The starting design is an 82-residue minibinder against a bacterial antitoxin of the HicB family. Its structures and all binding outcomes here are computed, not measured in the lab.

Target sequence: MNTLTYKGYQGRFDYDSEADIFHGEILHLNDVVTFQGRSIDELKQALADSVEDYLELCAEVGKEPEKPFSGRFNLRISPALHQQIAKKAADAGVSINYWISDTLAHAIQ

Starting design: MKKLFRVKKEYYDPEKGISVIIIIRFFRDDNGKYFLNAFVLLKDEPDGEIQLIASLRMLFEPDEDIEELAEEISEEYWEALQ

Co-folded model of the target and the binder:
Amino acid sequence: MNTLTYKGYQGRFDYDSEADIFHGEILHLNDVVTFQGRSIDELKQALADSVEDYLELCAEVGKEPEKPFSGRFNLRISPALHQQIAKKAADAGVSINYWISDTLAHAIQ
Amino acid sequence: MKKLFRVKKEYYDPEKGISVIIIIRFFRDDNGKYFLNAFVLLKDEPDGEIQLIASLRMLFEPDEDIEELAEEISEEYWEALQ
């Protein structure tokens, strides 16, 4: 996947053969933010410009800018796993959220 | 960047209870190229969240009628949402 990043926003891009240009979109947002360019250097600048325009628009209309990764998400697990995690967290003296977060952090290492 | 013109169009869809806000900014960048940004925002009634559902950055020619172009872009987006 061809991606670029600016101020924590990740954009992907694909070639549009009909228009002979690359079209990009920022990932993991409900808001739609797009950019385009004919080279990697143009795409980097276009992404930066589009993010700055988005932030300015949000400020203008009183909207909180979305962030692609808030650190919050919904998780569905089996009742049995839920019970086991609750026991592990209690035994360790921490919250369920802390236990999961710490466990996931170690798993990624 | 030099700001040239800005328009804000508001439309209301009574069947869906949604306001559509279209903001178009016309400007000249530091390289002397002429650009517009068009933003399409949805707002649920009453006083719902504002969501950006489309954005566009495109070149325009300096001899184009900016006010006419803004109207055409706004109508195209509004029509597409009907």
């Amino acid at each position: 996947m061809n991606t670029l990043t600016y101020k924590g926003y990740q954009g992907r891009f694909d070639y549009d053969s009909e228009a002979d240009i690359f079209h990009g979109e920022i990932l993991h947002l409900n808001d739609v933010v797009t950019f385009q360019g004919r080279s990697i250097d143009e795409l980097k600048q276009a992404l930066a410009d589009s993010v700055e325009d988005y932030l300015e628009l949000c400020a203008e209309v009183g909207k909180e800018p979305e962030k692609p990764f808030s650190g919050r998400f919904n998780l569905r697990i089996s009742p049995a796993l839920h019970q086991q995690i609750a026991k592990k967290a209690a035994d360790a003296g921490v919250s369920i959220n802390y236990w999961i977060s710490d466990t996931l952090a170690h798993a990624i290492q | 960047m030099k700001k040239l013109f800005r328009v804000k169009k508001e439309y209301y869809d009574p069947e869906k209870g949604i306001s559509v806000i279209i903001i178009i900014r016309f400007f000249r960048d530091d390289n002397g190229k002429y650009f517009l940004n068009a933003f399409v925002l949805l707002k649920d009634e009453p006083d719902g969240e504002i969501q950006l559902i489309a954005s566009l950055r495109m070149l325009f020619e300096p001899d184009e009628d900016i006010e006419e172009l803004a109207e055409e872009i706004s109508e195209e987006y509004w029509e597409a949402l009907q």

The binder's fourth strand runs along a target loop, with a backbone hydrogen bond between binder Leu52 and target Val32. Its other strands face a target helix, where binder Phe39 and Leu41 cover Leu57, and binder Lys3, Arg6, Arg25 and Arg57 pair with the acidic Asp53, Glu56 and Glu60. Each mutant is built on and compared with the reference, the best design so far.

## Mutant 1: position 53

The predicted effect of p.Ile53Val on binding is about neutral. Binder Ile53, on the fourth strand, only grazes target Val32, and valine does the same. The lost carbon probably contributes little, and the starting design remains the reference.

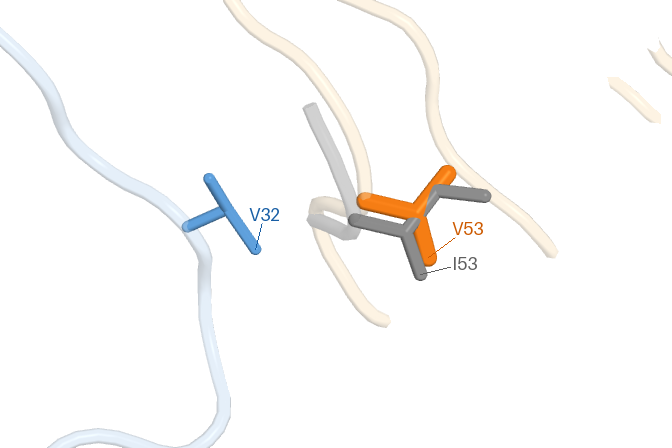
The p.Ile53Val edit beside target Val32, with the old side chain gray, the new one orange and target residues blue. Throughout, dashed lines are the polar contacts of just the one model drawn; the text follows the consensus of the predictions, so the two can differ.

## Mutant 2: positions 6 and 51

When p.Arg6Lys and p.Gln51Arg are applied, predicted binding persists nearly unchanged. On the binder's first strand, lysine preserves the salt bridge to target Glu60. On the fourth, arginine gives up Gln51's hydrogen bond to the backbone of target Asn30 and merely brushes the area. That bond may be dispensable, or offset by binder Leu41 now reaching target Val61. Neither edit is kept.

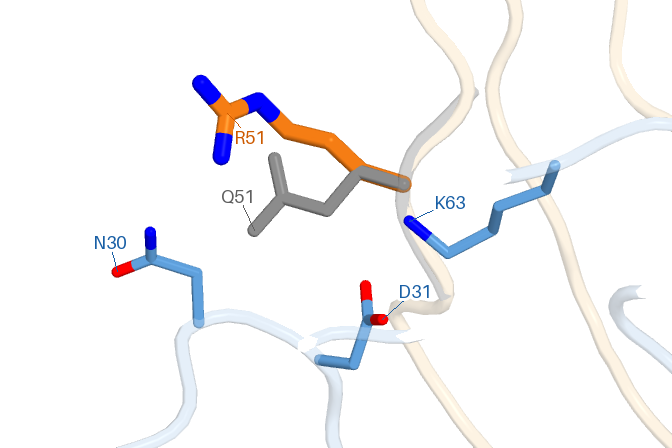
The p.Gln51Arg edit with target Asn30, Asp31 and Lys63.

## Mutant 3: positions 6 and 25

Next come p.Arg6Lys and p.Arg25Leu, and the predicted call is little change in binding. Binder Lys6 again pairs with target Glu60. Leu25, on the second strand, loses arginine's salt bridges to target Glu56 and Glu60 and finds no lasting partner. Binder Lys3 switches from Glu56 to Glu60, which may cushion the loss. The reference stands.

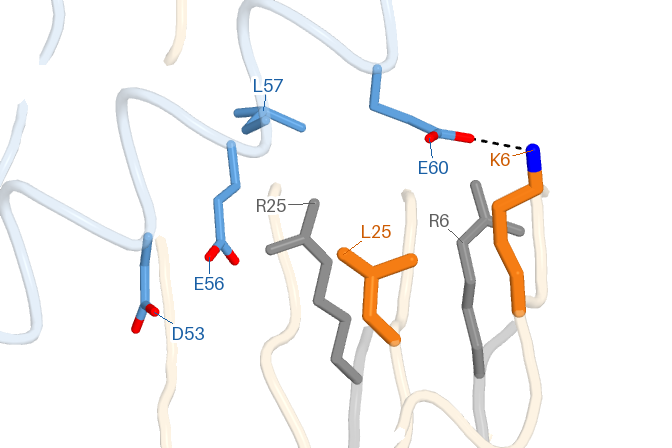
The p.Arg25Leu and p.Arg6Lys edits with target Asp53, Glu56, Leu57 and Glu60.

## Mutant 4: position 50

The predicted effect of p.Ile50Asp is strongly negative. Binder Ile50, on the fourth strand, rests against target Lys63 and hydrogen-bonds to it through its own backbone. Aspartate might seem a natural partner for lysine, but the mutant has no reliable placement on the target. The site probably needs nonpolar bulk more than an opposite charge, and Ile50 stays.

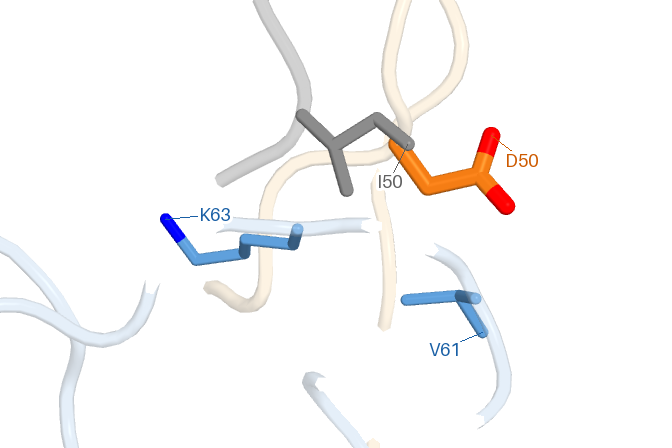
The p.Ile50Asp edit with target Val61 and Lys63.

## Mutant 5: positions 39 and 41

When p.Phe39His and p.Leu41Phe are applied, binding is expected to strengthen. Both sit on the binder's third strand. Leu41 lies against target Leu57, whereas the broader Phe41 also covers Val61 and Lys63. His39 keeps the old ring's contact with Leu57 but no longer packs against target Asp53.

Nearby, binder Ile21 gains target Val61, and binder Arg25 trades its bridge to Glu60 for one to Asp53. Fuller coverage of the nonpolar patch plausibly helps, though this mutant cannot divide the credit. It becomes the reference.

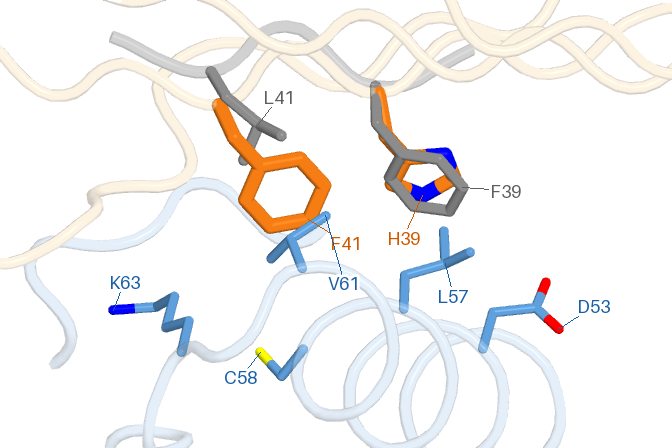
The p.Leu41Phe and p.Phe39His edits with target Asp53, Leu57, Val61 and Lys63.

## Mutant 6: positions 21 and 23

For p.Ile21Trp with p.Ile23Thr, the predicted call is reduced binding. These second-strand binder residues keep their target partners, Val61 for position 21 and Leu57 for position 23, so the contacts alone do not explain the decline. Threonine's smaller, more polar side chain may suit a leucine surface less well. Both edits are dropped.

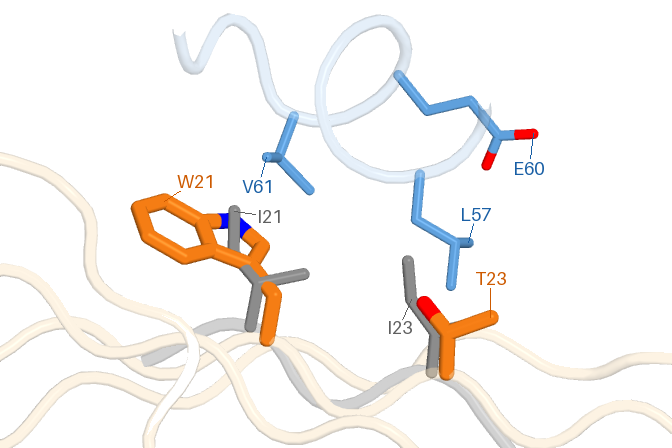
The p.Ile23Thr and p.Ile21Trp edits with target Leu57, Glu60 and Val61.

## Mutant 7: position 25

The predicted effect of p.Arg25Leu alone is a large loss of binding. In this reference, binder Arg25 lies against target Asp53 and forms a salt bridge that leucine cannot supply, and the mutant's docking becomes uncertain. The same edit is tolerated in mutant 3, suggesting that arginine matters more now that it pairs with Asp53. It is retained.

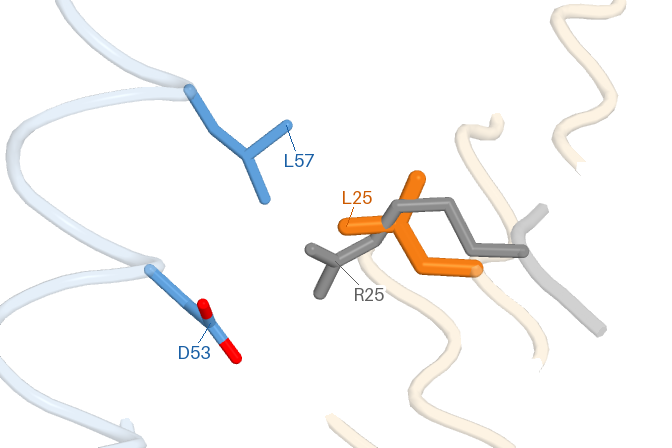
The p.Arg25Leu edit with target Asp53 and Leu57.

## Mutant 8: position 52

When p.Leu52Trp is applied, predicted binding weakens sharply. Binder Leu52 nestles among target Asp31, Val32 and Tyr54 while its backbone bonds to the first two. With tryptophan, no dependable complex emerges. The large ring probably cannot fit without disturbing that backbone pairing, so leucine stays.

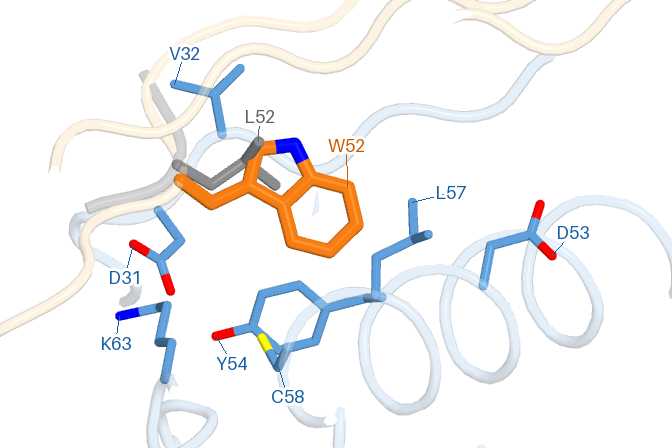
The p.Leu52Trp mutant laid onto the reference's pose, with target Asp31, Val32, Tyr54 and Leu57.

## Mutant 9: position 41

The reversion p.Phe41Leu is predicted to reduce binding. Leucine only skims target Leu57 and Val61, and binder Ile21 loses Val61 too. New polar contacts, including a hydrogen bond from binder His39 to target Asp53, do not make up the difference. This isolates a benefit of Phe41, likely from its wider reach, and the reference keeps it.

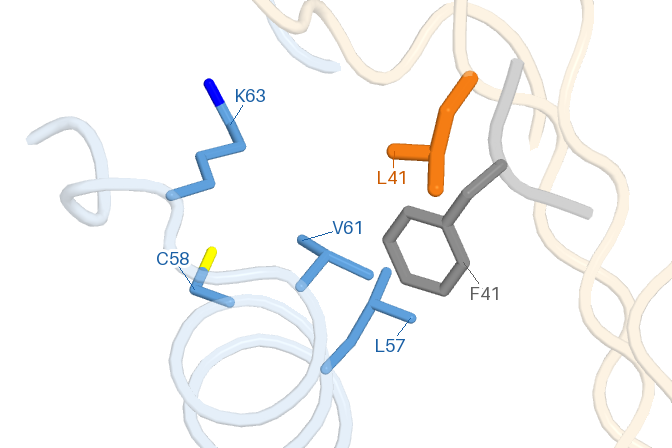
The p.Phe41Leu edit with target Leu57, Val61 and Lys63.

## Mutant 10: position 37

The predicted effect of p.Asn37Glu is negative. Binder Asn37, on the third strand, has only slight contact with target Asp53 in the reference. Glutamate puts a second negative charge close to that aspartate, and repulsion is the likely cost. The edit is discarded.

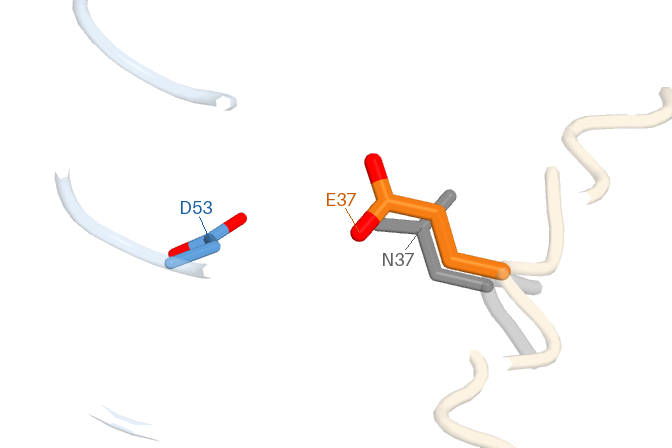
The p.Asn37Glu edit beside target Asp53.

## Mutant 11: positions 6 and 25

When p.Arg6Ser and p.Arg25Leu are applied, binding is expected to weaken greatly. The edits remove the binder charges that pair with target Glu60 and Asp53, respectively, and no trustworthy binding geometry remains. Since p.Arg25Leu alone already does this, the mutant says little about Arg6. Neither edit is adopted.

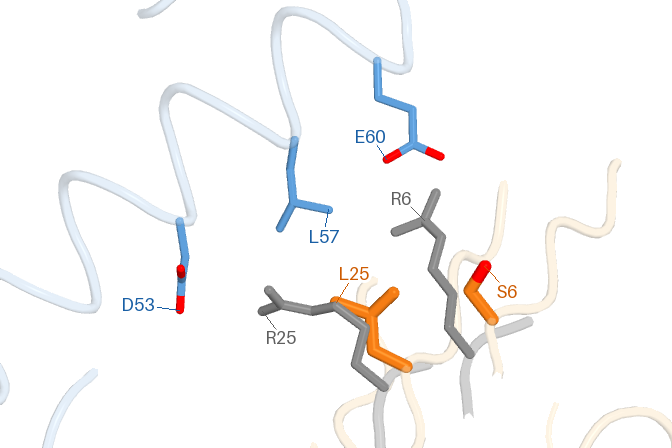
The p.Arg25Leu and p.Arg6Ser edits with target Asp53, Leu57 and Glu60.

## Mutant 12: positions 37 and 41

For p.Asn37Phe with p.Phe41Asn, the predicted call is much weaker binding, with the binder's position unresolved. The swap puts a nonpolar ring near charged target Asp53 and a small amide where binder Phe41 covers target Leu57, Val61 and Lys63. Mutant 9 makes the loss of Phe41 a likely contributor, but the edits are not separated here. The reference holds.

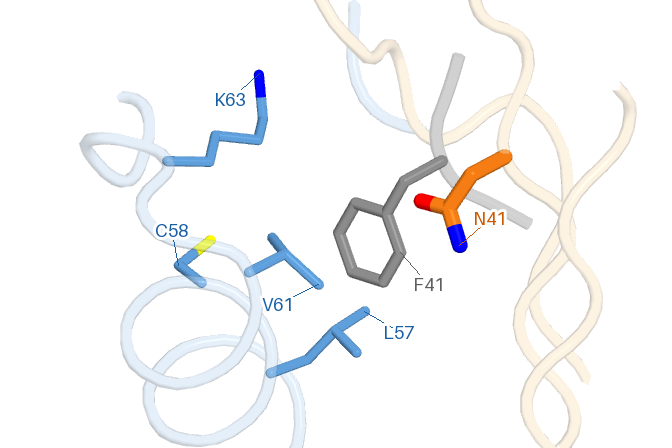
The p.Phe41Asn edit with target Leu57, Val61 and Lys63.

## Mutant 13: positions 25 and 50

The predicted effect of p.Arg25Ala with p.Ile50Val is strongly negative, leaving no convincing arrangement of the chains. Alanine cannot bridge to target Asp53, and valine shortens the binder side chain that rests on target Val61 and Lys63. Losing Arg25 could account for the whole result, so valine at position 50 remains an open question. Both edits are set aside.

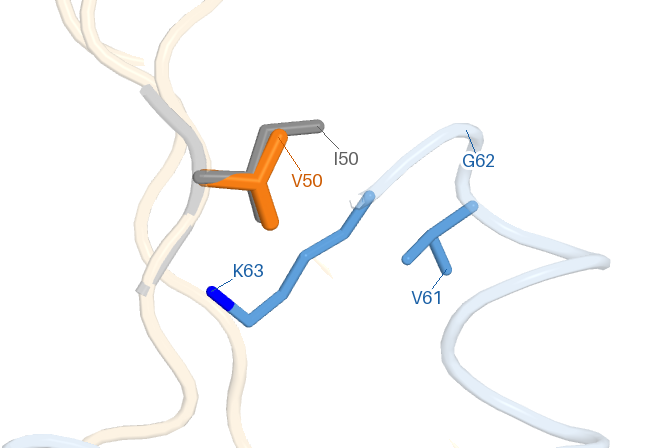
The p.Ile50Val edit with target Val61, Gly62 and Lys63.

## Mutant 14: position 23

When p.Ile23Thr is applied alone, predicted binding falls steeply. Binder Ile23 sits against target Leu57, and with threonine the complex cannot be placed with confidence. Lost nonpolar surface is a plausible cause. The decline is milder in mutant 6, so the bulky Trp21 there may partly compensate. Ile23 is kept.

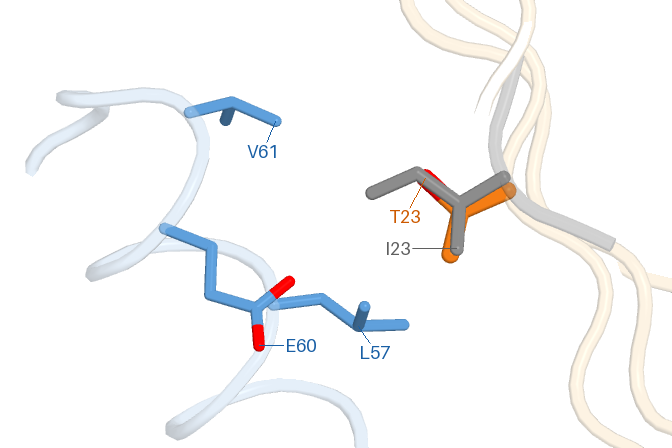
The p.Ile23Thr edit with target Leu57, Glu60 and Val61.

## Mutant 15: position 23

For p.Ile23Val, the predicted call is greatly reduced binding, again with uncertain docking. Valine is nonpolar and branched like isoleucine, but a carbon shorter. Threonine's hydroxyl is therefore unlikely to be the whole problem in mutant 14, and the binder seems to need isoleucine's full reach toward target Leu57. The reference is unchanged.

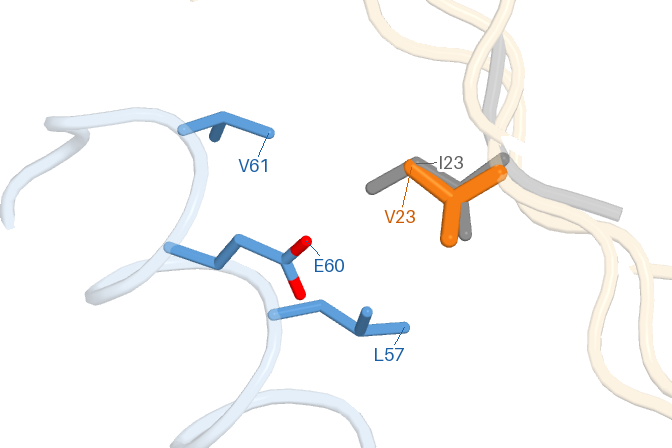
The p.Ile23Val edit with target Leu57, Glu60 and Val61.

## Mutant 16: positions 54 and 55

The predicted effect of p.Ala54Glu with p.Ser55Gln is positive. On the binder's fourth strand, Glu54 only grazes target Val32, as alanine does. Ser55 hydrogen-bonds to the backbone of Val32, while the longer Gln55 lies against target Thr34 and hydrogen-bonds to its backbone and to target Ser50. Linking the target's strand and helix in this way may explain the gain, although neither edit is tested alone. Both enter the new reference.

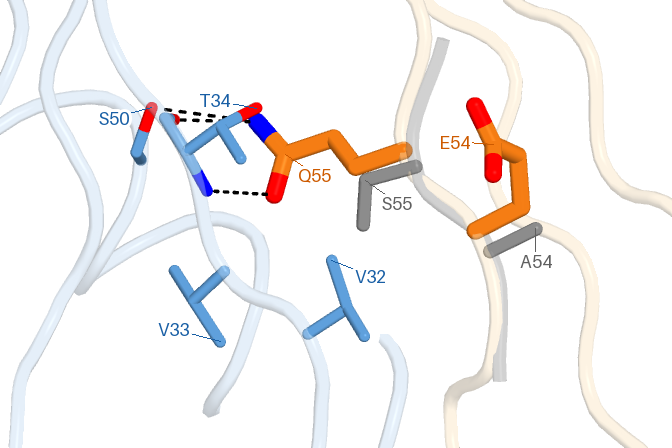
The p.Ser55Gln and p.Ala54Glu edits with target Val32, Thr34 and Ser50.

## Mutant 17: position 25

When p.Arg25Met is applied, binding is expected to weaken markedly. Methionine is long and flexible but uncharged, and it keeps no steady hold on the target in place of the bridge to Asp53. Binder Lys8 also loses its bridge to target Glu60, and binder Gln55 its packing against Thr34. Length without charge appears insufficient, so Arg25 stays.

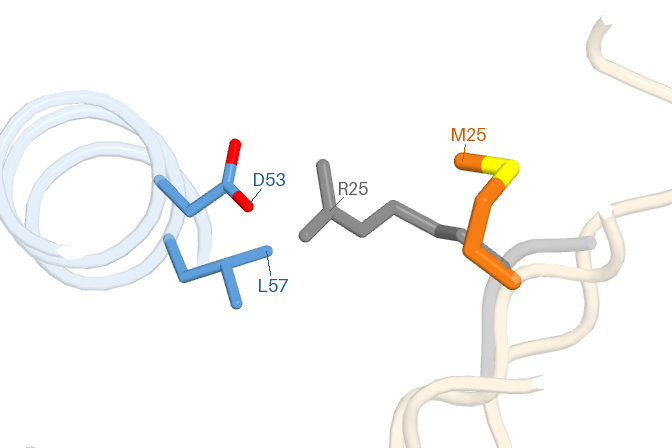
The p.Arg25Met edit with target Asp53 and Leu57.

## Mutant 18: position 1

The edit p.Met1Arg is predicted to enhance binding. Met1, in the loop at the binder's N-terminus, has no persistent target contact. Arginine lies along target Asp49 and forms a salt bridge with Asp53, apparently putting an idle position to work on the acidic helix. This mutant becomes the reference.

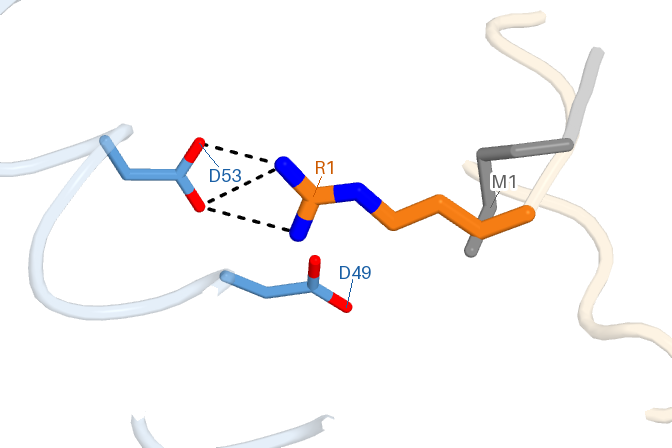
The p.Met1Arg edit with target Asp49 and Asp53.

## The resulting design

Mutant 18 is the best design overall, carrying p.Met1Arg, p.Phe39His, p.Leu41Phe, p.Ala54Glu and p.Ser55Gln. Its modelled interface is confident, and its predicted binding is far better than the starting design's.

Final design: RKKLFRVKKEYYDPEKGISVIIIIRFFRDDNGKYFLNAHVFLKDEPDGEIQLIEQLRMLFEPDEDIEELAEEISEEYWEALQ

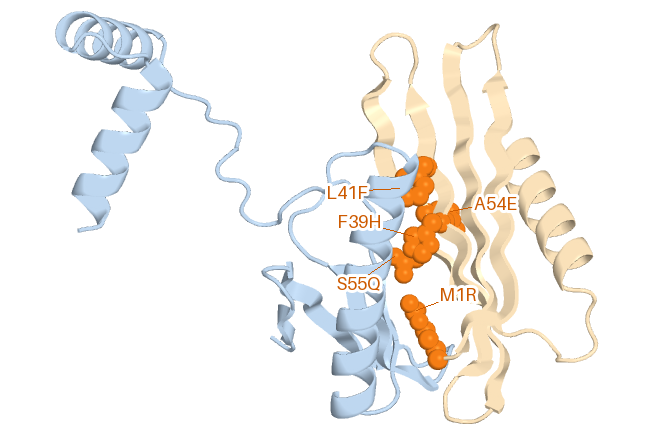
The whole final complex, with the target pale blue, the binder pale orange and side chains that differ from the start as orange spheres.

## What the target wants

The predictions favor generous nonpolar coverage of target Leu57, Val61 and the adjoining Lys63, supplied by binder Phe41, Ile23 and Ile50, with Ile21 and His39 alongside. Along the target loop, they favor leucine at binder position 52, whose backbone bonds to Asp31 and Val32. Binder Gln55 offers a long polar side chain to target Thr34 and Ser50, though its benefit is seen only together with Glu54.

Against the acidic helix, they favor positive charge, especially binder Arg25 and Arg1 at target Asp53. Binder Arg6 and Lys8 pair with target Glu60, and lysine appears acceptable at position 6 in the starting background.

The predictions argue against shortening binder residues 23 or 41, putting tryptophan at 52, placing an acid at 37 or 50, and removing the charge at 25 once it pairs with target Asp53.